Side-chain swaps in an antibody Fv against a tautomerase-like protein

The target was a 4-oxalocrotonate tautomerase-like domain-containing protein from Pseudonocardiaceae: MPIFEVHVVADRHPPERLDTLLRELSARYAEVLESPVERVRGFVTAHRAEHVSAGGVTGAEAPYATALVLRGRPAEQRHRLIAAFTDVLVDVLGAARGSVRVRIEQVDPDDWGIAGVPAAAARAAEIAARAGGQP

The starting binder was an antibody Fv: VH: EVKLVESGGGLVKPGGSLKLSCAASGFSFYNYYMSWVRQSPEKRLEWVAEVNPKGNKKYYPDTVTGRFTISRDNAKNILYLEMSSLRSEDTAMYYCTRTRYSLLKKRFLAYWGQGTLVTVSA VL: DILLTQSPASLSASVGETVTITCRASENIKKYLAWYQQKQGKSPQLLVYNANILKEGVPSRFSGSGSDTQFSLKINTLQPEDFGTYYCQHYDSLPLTFGGGTKLEIK

In silico complex, binder last:
Amino acid sequence: MPIFEVHVVADRHPPERLDTLLRELSARYAEVLESPVERVRGFVTAHRAEHVSAGGVTGAEAPYATALVLRGRPAEQRHRLIAAFTDVLVDVLGAARGSVRVRIEQVDPDDWGIAGVPAAAARAAEIAARAGGQP
Amino acid sequence: EVKLVESGGGLVKPGGSLKLSCAASGFSFYNYYMSWVRQSPEKRLEWVAEVNPKGNKKYYPDTVTGRFTISRDNAKNILYLEMSSLRSEDTAMYYCTRTRYSLLKKRFLAYWGQGTLVTVSA
Amino acid sequence: DILLTQSPASLSASVGETVTITCRASENIKKYLAWYQQKQGKSPQLLVYNANILKEGVPSRFSGSGSDTQFSLKINTLQPEDFGTYYCQHYDSLPLTFGGGTKLEIK
């Protein structure tokens, strides 16, 4: 179940821009993972400027995103996701590309619940298909 | 910084052919739909081609269908436009553009190169 | 094909004035409209997308509004660098089409 979070400095962007950010990240997440966009959840956390630092400087806009994927996604796909998220953060927030960080977190399908059922059971065929594409 | 640099324009006779190139940098080229847009001497803008990230789905308006072919080389980060059976009305500045996703997966033309001039004249 | 009709085709204004440019679509395009600025000898540059969202780095004196079939670009307190040609463009469906442009000239 794809979930992402984005950390930004509060009051630097109008609400419509943050809505656009969530929608564009969701679309890219779904496209790269070849997953229905309906499965994607996205969150923005806006931090007070005095609670954010980058390079030892408080209040600098240095967006950070994390994305949870089920273990078994090929490295090429995970790298594409890093690149796509970076581009969207630059495009929408105007962030300097060098300031953006994106982290992919792989989650064991047995530890991911979907409607009360582990993904290992609920998504078994999809997980097997990803693994079957590799020797 | 997104950077798009077109090349390959020039003077060509009616019925001739030309291949344009667009060198892309500053973004993950292989992740984006790319387009070509032309601007006539009368300053009218016309979208003329779009290609998906993989390069296997291509779209054209009726004005150029069958004469223009868009393609891409994702290893080299180059977008191409092959033009054949050129007519005087194809005379224009040709721009390479990178799209961005909008709401509900609609795509708009977010970044533009400087353009390359194609002149079709006897 | 969706036709975009821009009004006016040309406009003369003084620095410091406020101007409004309109774009009418022949079909309902919801909010899938962008505005571009083209300065003399330059390529078009994105100003507004999704009808009312200002691209990062564009001055706040620009604003977009409208939906469905009627759209506007407003420029408050014109600056010398704002003179040029403005285009609307829809992306609701293929083919993508542009308005005919509005040339904004110094009075």

The site was a largely helical surface rich in charged residues, including the target's Glu24, Glu31, Asp87 and Asp91 and several arginines. CDR-H1 and CDR-H3 made most of the starting contacts. Below, binder residues carry VH or VL, unprefixed residues belong to the target, and numbering runs sequentially along each chain. All structures were modelled, so every effect on binding should be read as a prediction rather than a measurement. Each design was built on the best one so far, called the template.

1. VH Arg98→Lys changed a CDR-H3 residue that formed a salt bridge with Asp91. This binder was predicted to bind far more weakly than the template. No reliable pose emerged, but keeping the positive charge was apparently not enough, and arginine's reach or broad guanidinium group may have mattered.

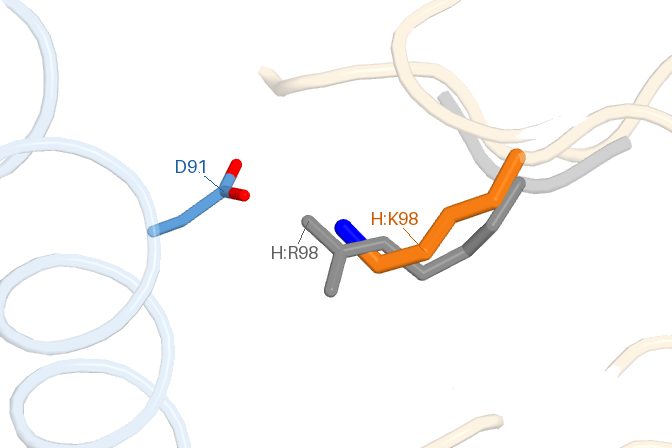
VH Arg98→Lys is shown with the old side chain gray, the new one orange and target Asp91 blue. Throughout, dashed lines are the polar contacts of just the one model drawn; the description keeps to bonds found in a majority of the models.

2. VH Arg100→Val/VL Tyr49→Trp replaced a CDR-H3 arginine that paired with Glu24 and hydrogen-bonded to the Asp91 backbone, and a framework tyrosine resting on Thr20. For binding, the pair was computed to be highly detrimental. The complex could not be modelled with confidence. The lost charge, the bulkier ring or both could have been responsible.

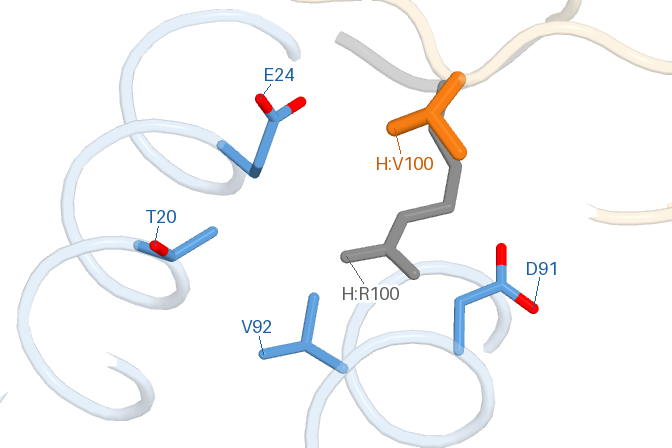
VH Arg100→Val is shown with target Thr20, Glu24, Asp91 and Val92.

3. VH Thr99→Ser removed a methyl group from a CDR-H3 residue with no lasting target contact. The modelled variant seemed to bind more strongly and became the template. Serine made no steady contact either, but VH Leu104 now met Glu31, VL Glu56 packed against Arg17, and VH Leu103 left Arg23. The benefit was probably indirect, perhaps a resettling of the loop.

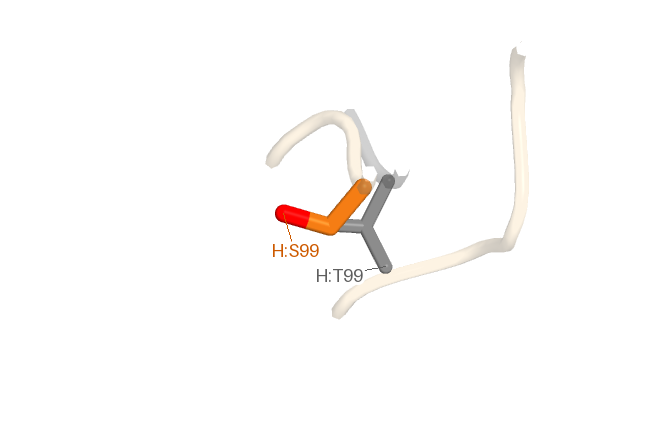
VH Thr99→Ser is shown with no target residue near enough to draw.

4. VH Tyr32→Ser removed a CDR-H1 ring that lay against Asp87 and hydrogen-bonded to it. By prediction, the swap likely favored complex formation, and it was carried forward. Serine had no persistent partner, and VH Tyr101 lost a hydrogen bond to Arg28. The contacts did not explain the gain, though relief of crowding was one possibility.

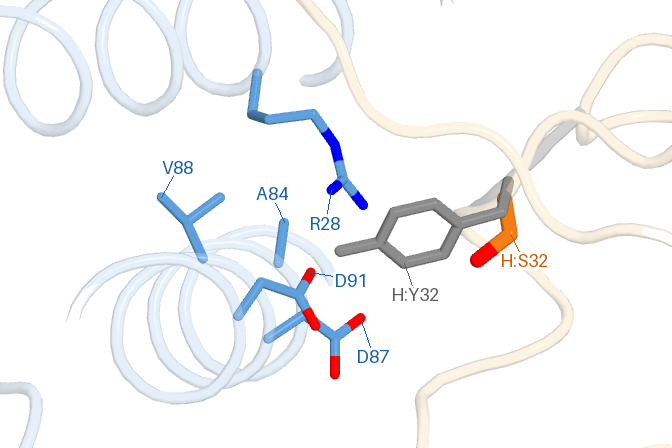
VH Tyr32→Ser is shown with target Arg28, Ala84, Asp87, Val88 and Asp91.

5. VL Ile53→Arg put a charge on a CDR-L2 position that touched Glu16. This binder was expected to bind about as strongly as the template, which was retained. Arginine formed a salt bridge with Asp19 and hydrogen bonds to Thr20 and the Glu16 backbone. These may only have repaid the cost of stripping water from the polar groups.

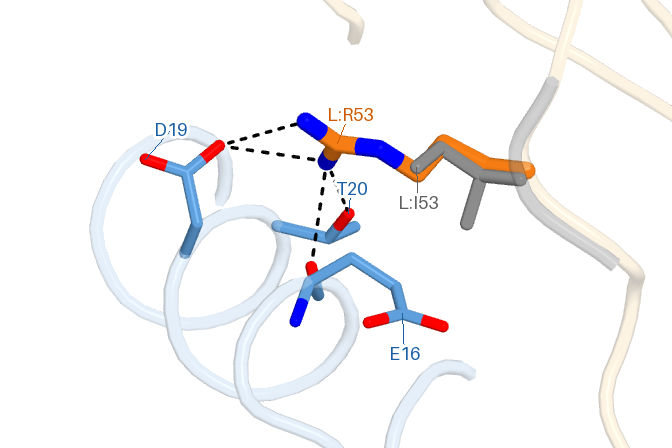
VL Ile53→Arg is shown with target Glu16, Asp19 and Thr20.

6. VL Ile53→Tyr placed a ring at the same position beside Glu16. As far as predicted binding went, the swap was neutral, and it was not kept. Tyrosine preserved the Glu16 contact and hydrogen-bonded to Asp19, suggesting a tolerant position where extra bonds earned little.

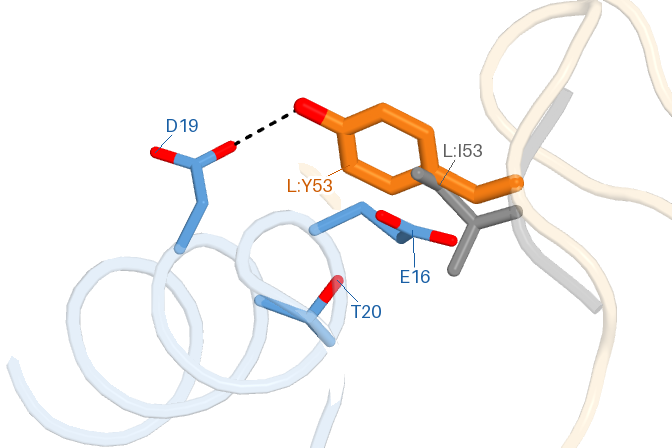
VL Ile53→Tyr is shown with target Glu16, Asp19 and Thr20.

7. VH Gly26→Ile added a side chain where the CDR-H1 backbone hydrogen-bonded to Arg97. In the model, this variant appeared to bind less strongly than the template. The bond disappeared, and isoleucine only grazed Arg97. Glycine may have allowed a backbone shape that a branched residue could not easily adopt.

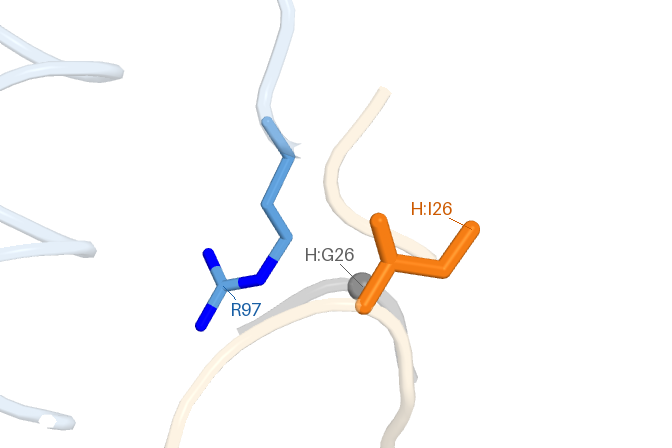
VH Gly26→Ile is shown with target Arg97.

8. VH Leu104→Ile moved the branch point of a CDR-H3 side chain lying against Glu31. The prediction was that this likely left complex formation unaffected, and the template stood. Isoleucine settled on Ala27 instead, while VH Lys54 lost a salt bridge with Glu34. One modest packing contact seemed to substitute for another.

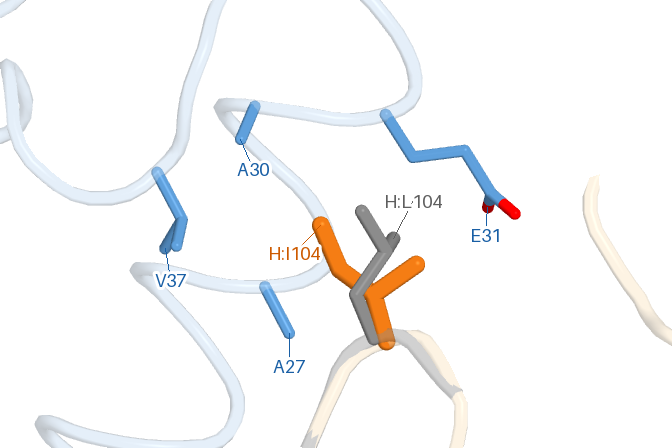
VH Leu104→Ile is shown with target Ala27, Ala30, Glu31 and Val37.

9. VH Asn31→His altered a CDR-H1 residue that hydrogen-bonded to both the side chain and backbone of Arg80, and through its own backbone to Arg28. This binder was computed to bind much more weakly than the template. Histidine leaned on Val32 and Ala84 but made none of those bonds. Its ring probably could not reproduce the amide's donor and acceptor geometry.

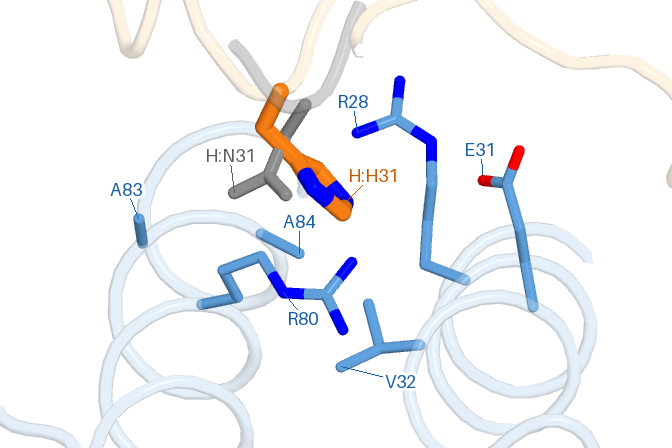
VH Asn31→His is shown with target residues including Arg28, Val32, Arg80 and Ala84.

10. VH Ser28→Thr/VH Arg98→Lys changed a CDR-H1 serine that touched Ala83 and bonded to Asp87 through backbone and hydroxyl, along with the arginine paired with Asp91. For predicted binding, the combination was severely detrimental. Threonine kept serine's contacts and added a bond to Arg97, while VH Gly26 lost its own. Lysine still reached Asp91. Design 1 made lysine the likelier culprit, but threonine's effect was not isolated.

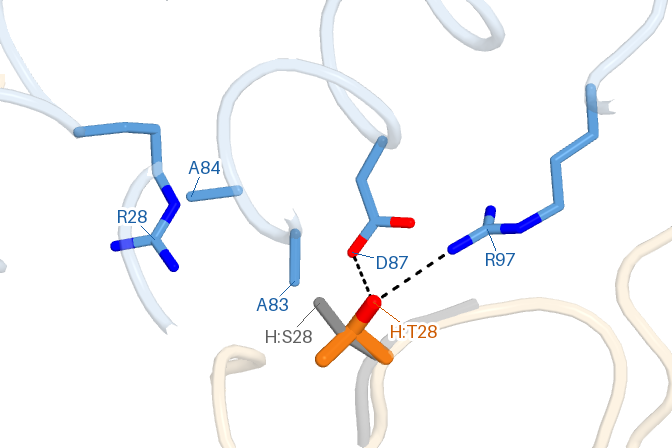
VH Ser28→Thr is shown with target Arg28, Ala83, Ala84, Asp87 and Arg97.

11. VH Lys54→Asn/VH Leu104→Tyr replaced the CDR-H2 lysine paired with Glu34 and the leucine resting on Glu31. The modelled variant seemed to bind less strongly than the template. Asparagine found no steady partner, and tyrosine merely brushed Ala27. Losing both contacts without compensation may have caused the decline, though neither swap could be blamed alone.

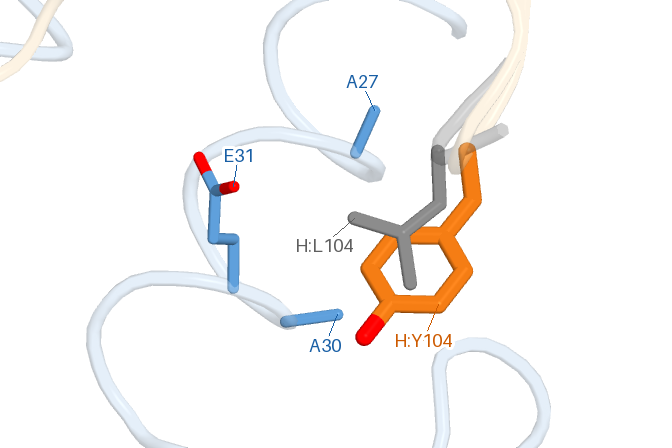
VH Leu104→Tyr is shown with target Ala27, Ala30 and Glu31.

12. VH Ser28→Tyr/VH Arg98→Asp changed the partners of Asp87 and Asp91 together. By prediction, the pair likely disfavored complex formation to a large degree. There was no trustworthy pose to inspect. Aspartate would plausibly have repelled Asp91, and tyrosine may have crowded the helix around Ala83.

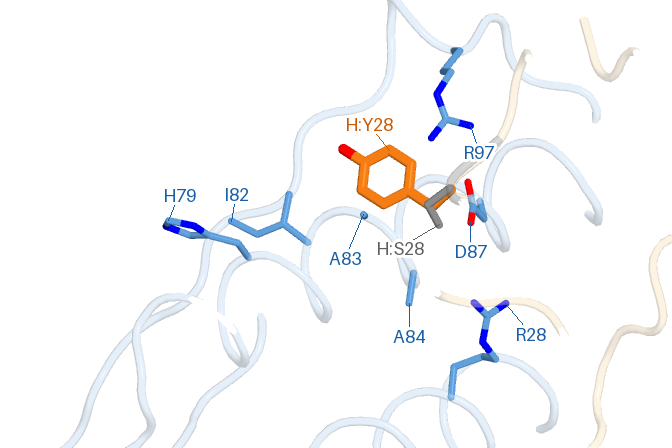
VH Ser28→Tyr is laid onto the earlier design's pose, with target residues including Ala83, Asp87 and Arg97.

13. VH Tyr30→Arg/VL Ile53→Thr replaced residues lying against Arg80 and Glu16, respectively. This binder was predicted to bind about as strongly as the template and was not adopted. Both contacts survived. The new arginine paired with Glu76 but sat near the positive Arg80, so attraction and repulsion may have cancelled. VH Ser28 also lost its side-chain bond to Asp87.

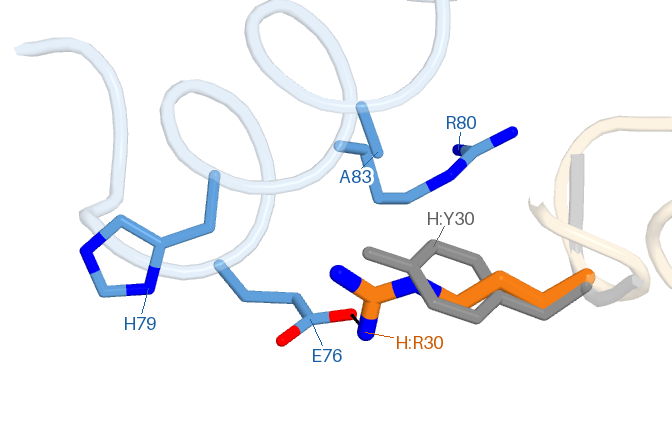
VH Tyr30→Arg is shown with target Glu76, His79, Arg80 and Ala83.

14. VH Ser28→Val exchanged the serine bonded to Asp87 for a branched, nonpolar residue. In terms of computed binding, this was strongly detrimental. Valine kept the backbone bond and pressed against Ala83 and Asp87, but had no hydroxyl to offer. Since design 13 had tolerated losing the hydroxyl's bond, the larger cost may have come from nonpolar bulk against a carboxylate.

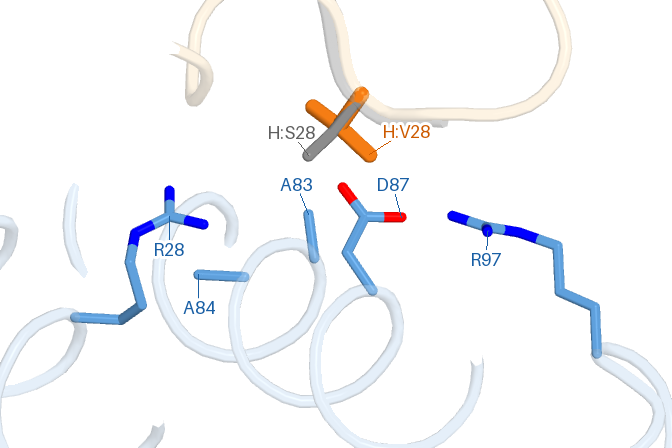
VH Ser28→Val is shown with target Arg28, Ala83, Ala84, Asp87 and Arg97.

15. VH Ser102→Tyr/VL Tyr49→Phe enlarged a CDR-H3 residue that scarcely reached Arg23 and removed the hydroxyl from the ring on Thr20. In the model, this variant appeared to bind more strongly, and it became the template. The new tyrosine lay across Arg23 and Glu24, while phenylalanine stayed on Thr20. The added packing may have outweighed contacts lost at Ala27, Glu31 and Glu34, but neither swap was tested alone.

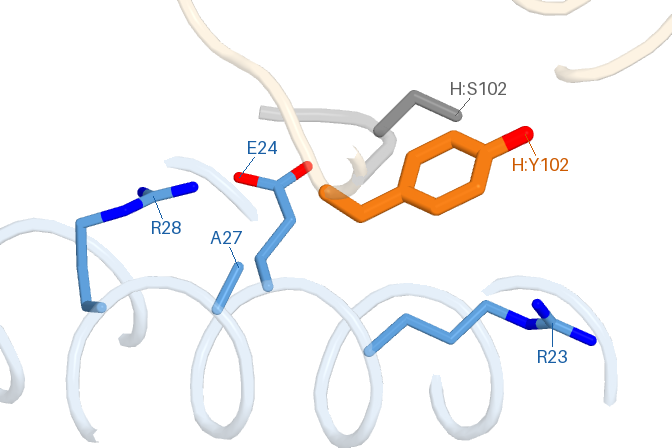
VH Ser102→Tyr is shown with target Arg23, Glu24, Ala27 and Arg28.

16. VH Ser28→Met put a long, flexible side chain where serine met Ala83 and Asp87. The prediction was that this likely disfavored complex formation by a wide margin, so serine stayed. Like valine, methionine kept the backbone bond but lay against Asp87 without a side-chain hydrogen bond. Nonpolar bulk again seemed unsuited to this spot, even without branching.

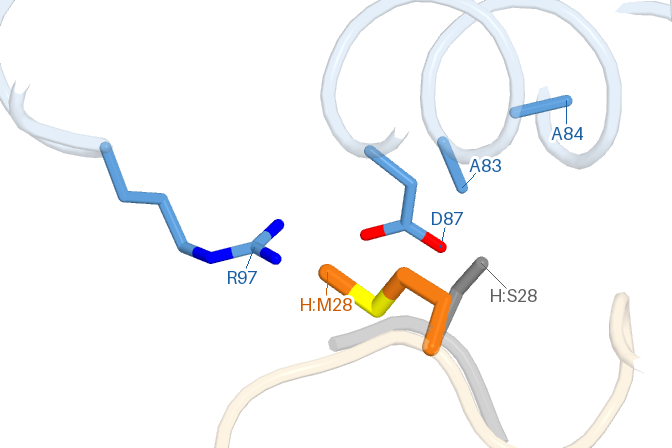
VH Ser28→Met is shown with target Ala83, Ala84, Asp87 and Arg97.

The best overall was design 15, carrying VH Tyr32→Ser/VH Thr99→Ser/VH Ser102→Tyr/VL Tyr49→Phe. Its interface was confidently modelled, and it was predicted to bind far more strongly than the starting Fv.

Its sequence was: VH: EVKLVESGGGLVKPGGSLKLSCAASGFSFYNSYMSWVRQSPEKRLEWVAEVNPKGNKKYYPDTVTGRFTISRDNAKNILYLEMSSLRSEDTAMYYCTRSRYYLLKKRFLAYWGQGTLVTVSA VL: DILLTQSPASLSASVGETVTITCRASENIKKYLAWYQQKQGKSPQLLVFNANILKEGVPSRFSGSGSDTQFSLKINTLQPEDFGTYYCQHYDSLPLTFGGGTKLEIK

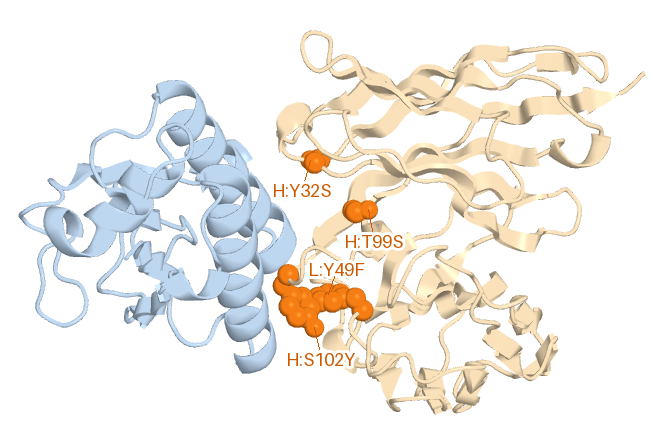
The final complex is shown with the target pale blue, the binder pale orange and the side chains that differ from the start as orange spheres.

Against this target, the predictions favored precise polar partners in CDR-H1: glycine at VH 26 for the backbone bond to Arg97, a small serine at VH 28 facing Asp87, and asparagine at VH 31 for Arg80. In CDR-H3 they favored arginine at VH 98 against Asp91, and probably at VH 100 against Glu24, although the latter was changed only in a pair. VH Tyr101 on Arg28 and Glu31, VH Tyr111 on Asp91 and VL Glu56 near Arg17 also contributed contacts but were never varied.

Around that core, the predictions favored serine at VH 32 and VH 99, and tyrosine at VH 102 together with phenylalanine at VL 49. Extra polar bonds from VL 53 brought no computed gain. The swaps they argued against were nonpolar bulk at VH 26 or VH 28, histidine at VH 31, and even the charge-preserving lysine at VH 98.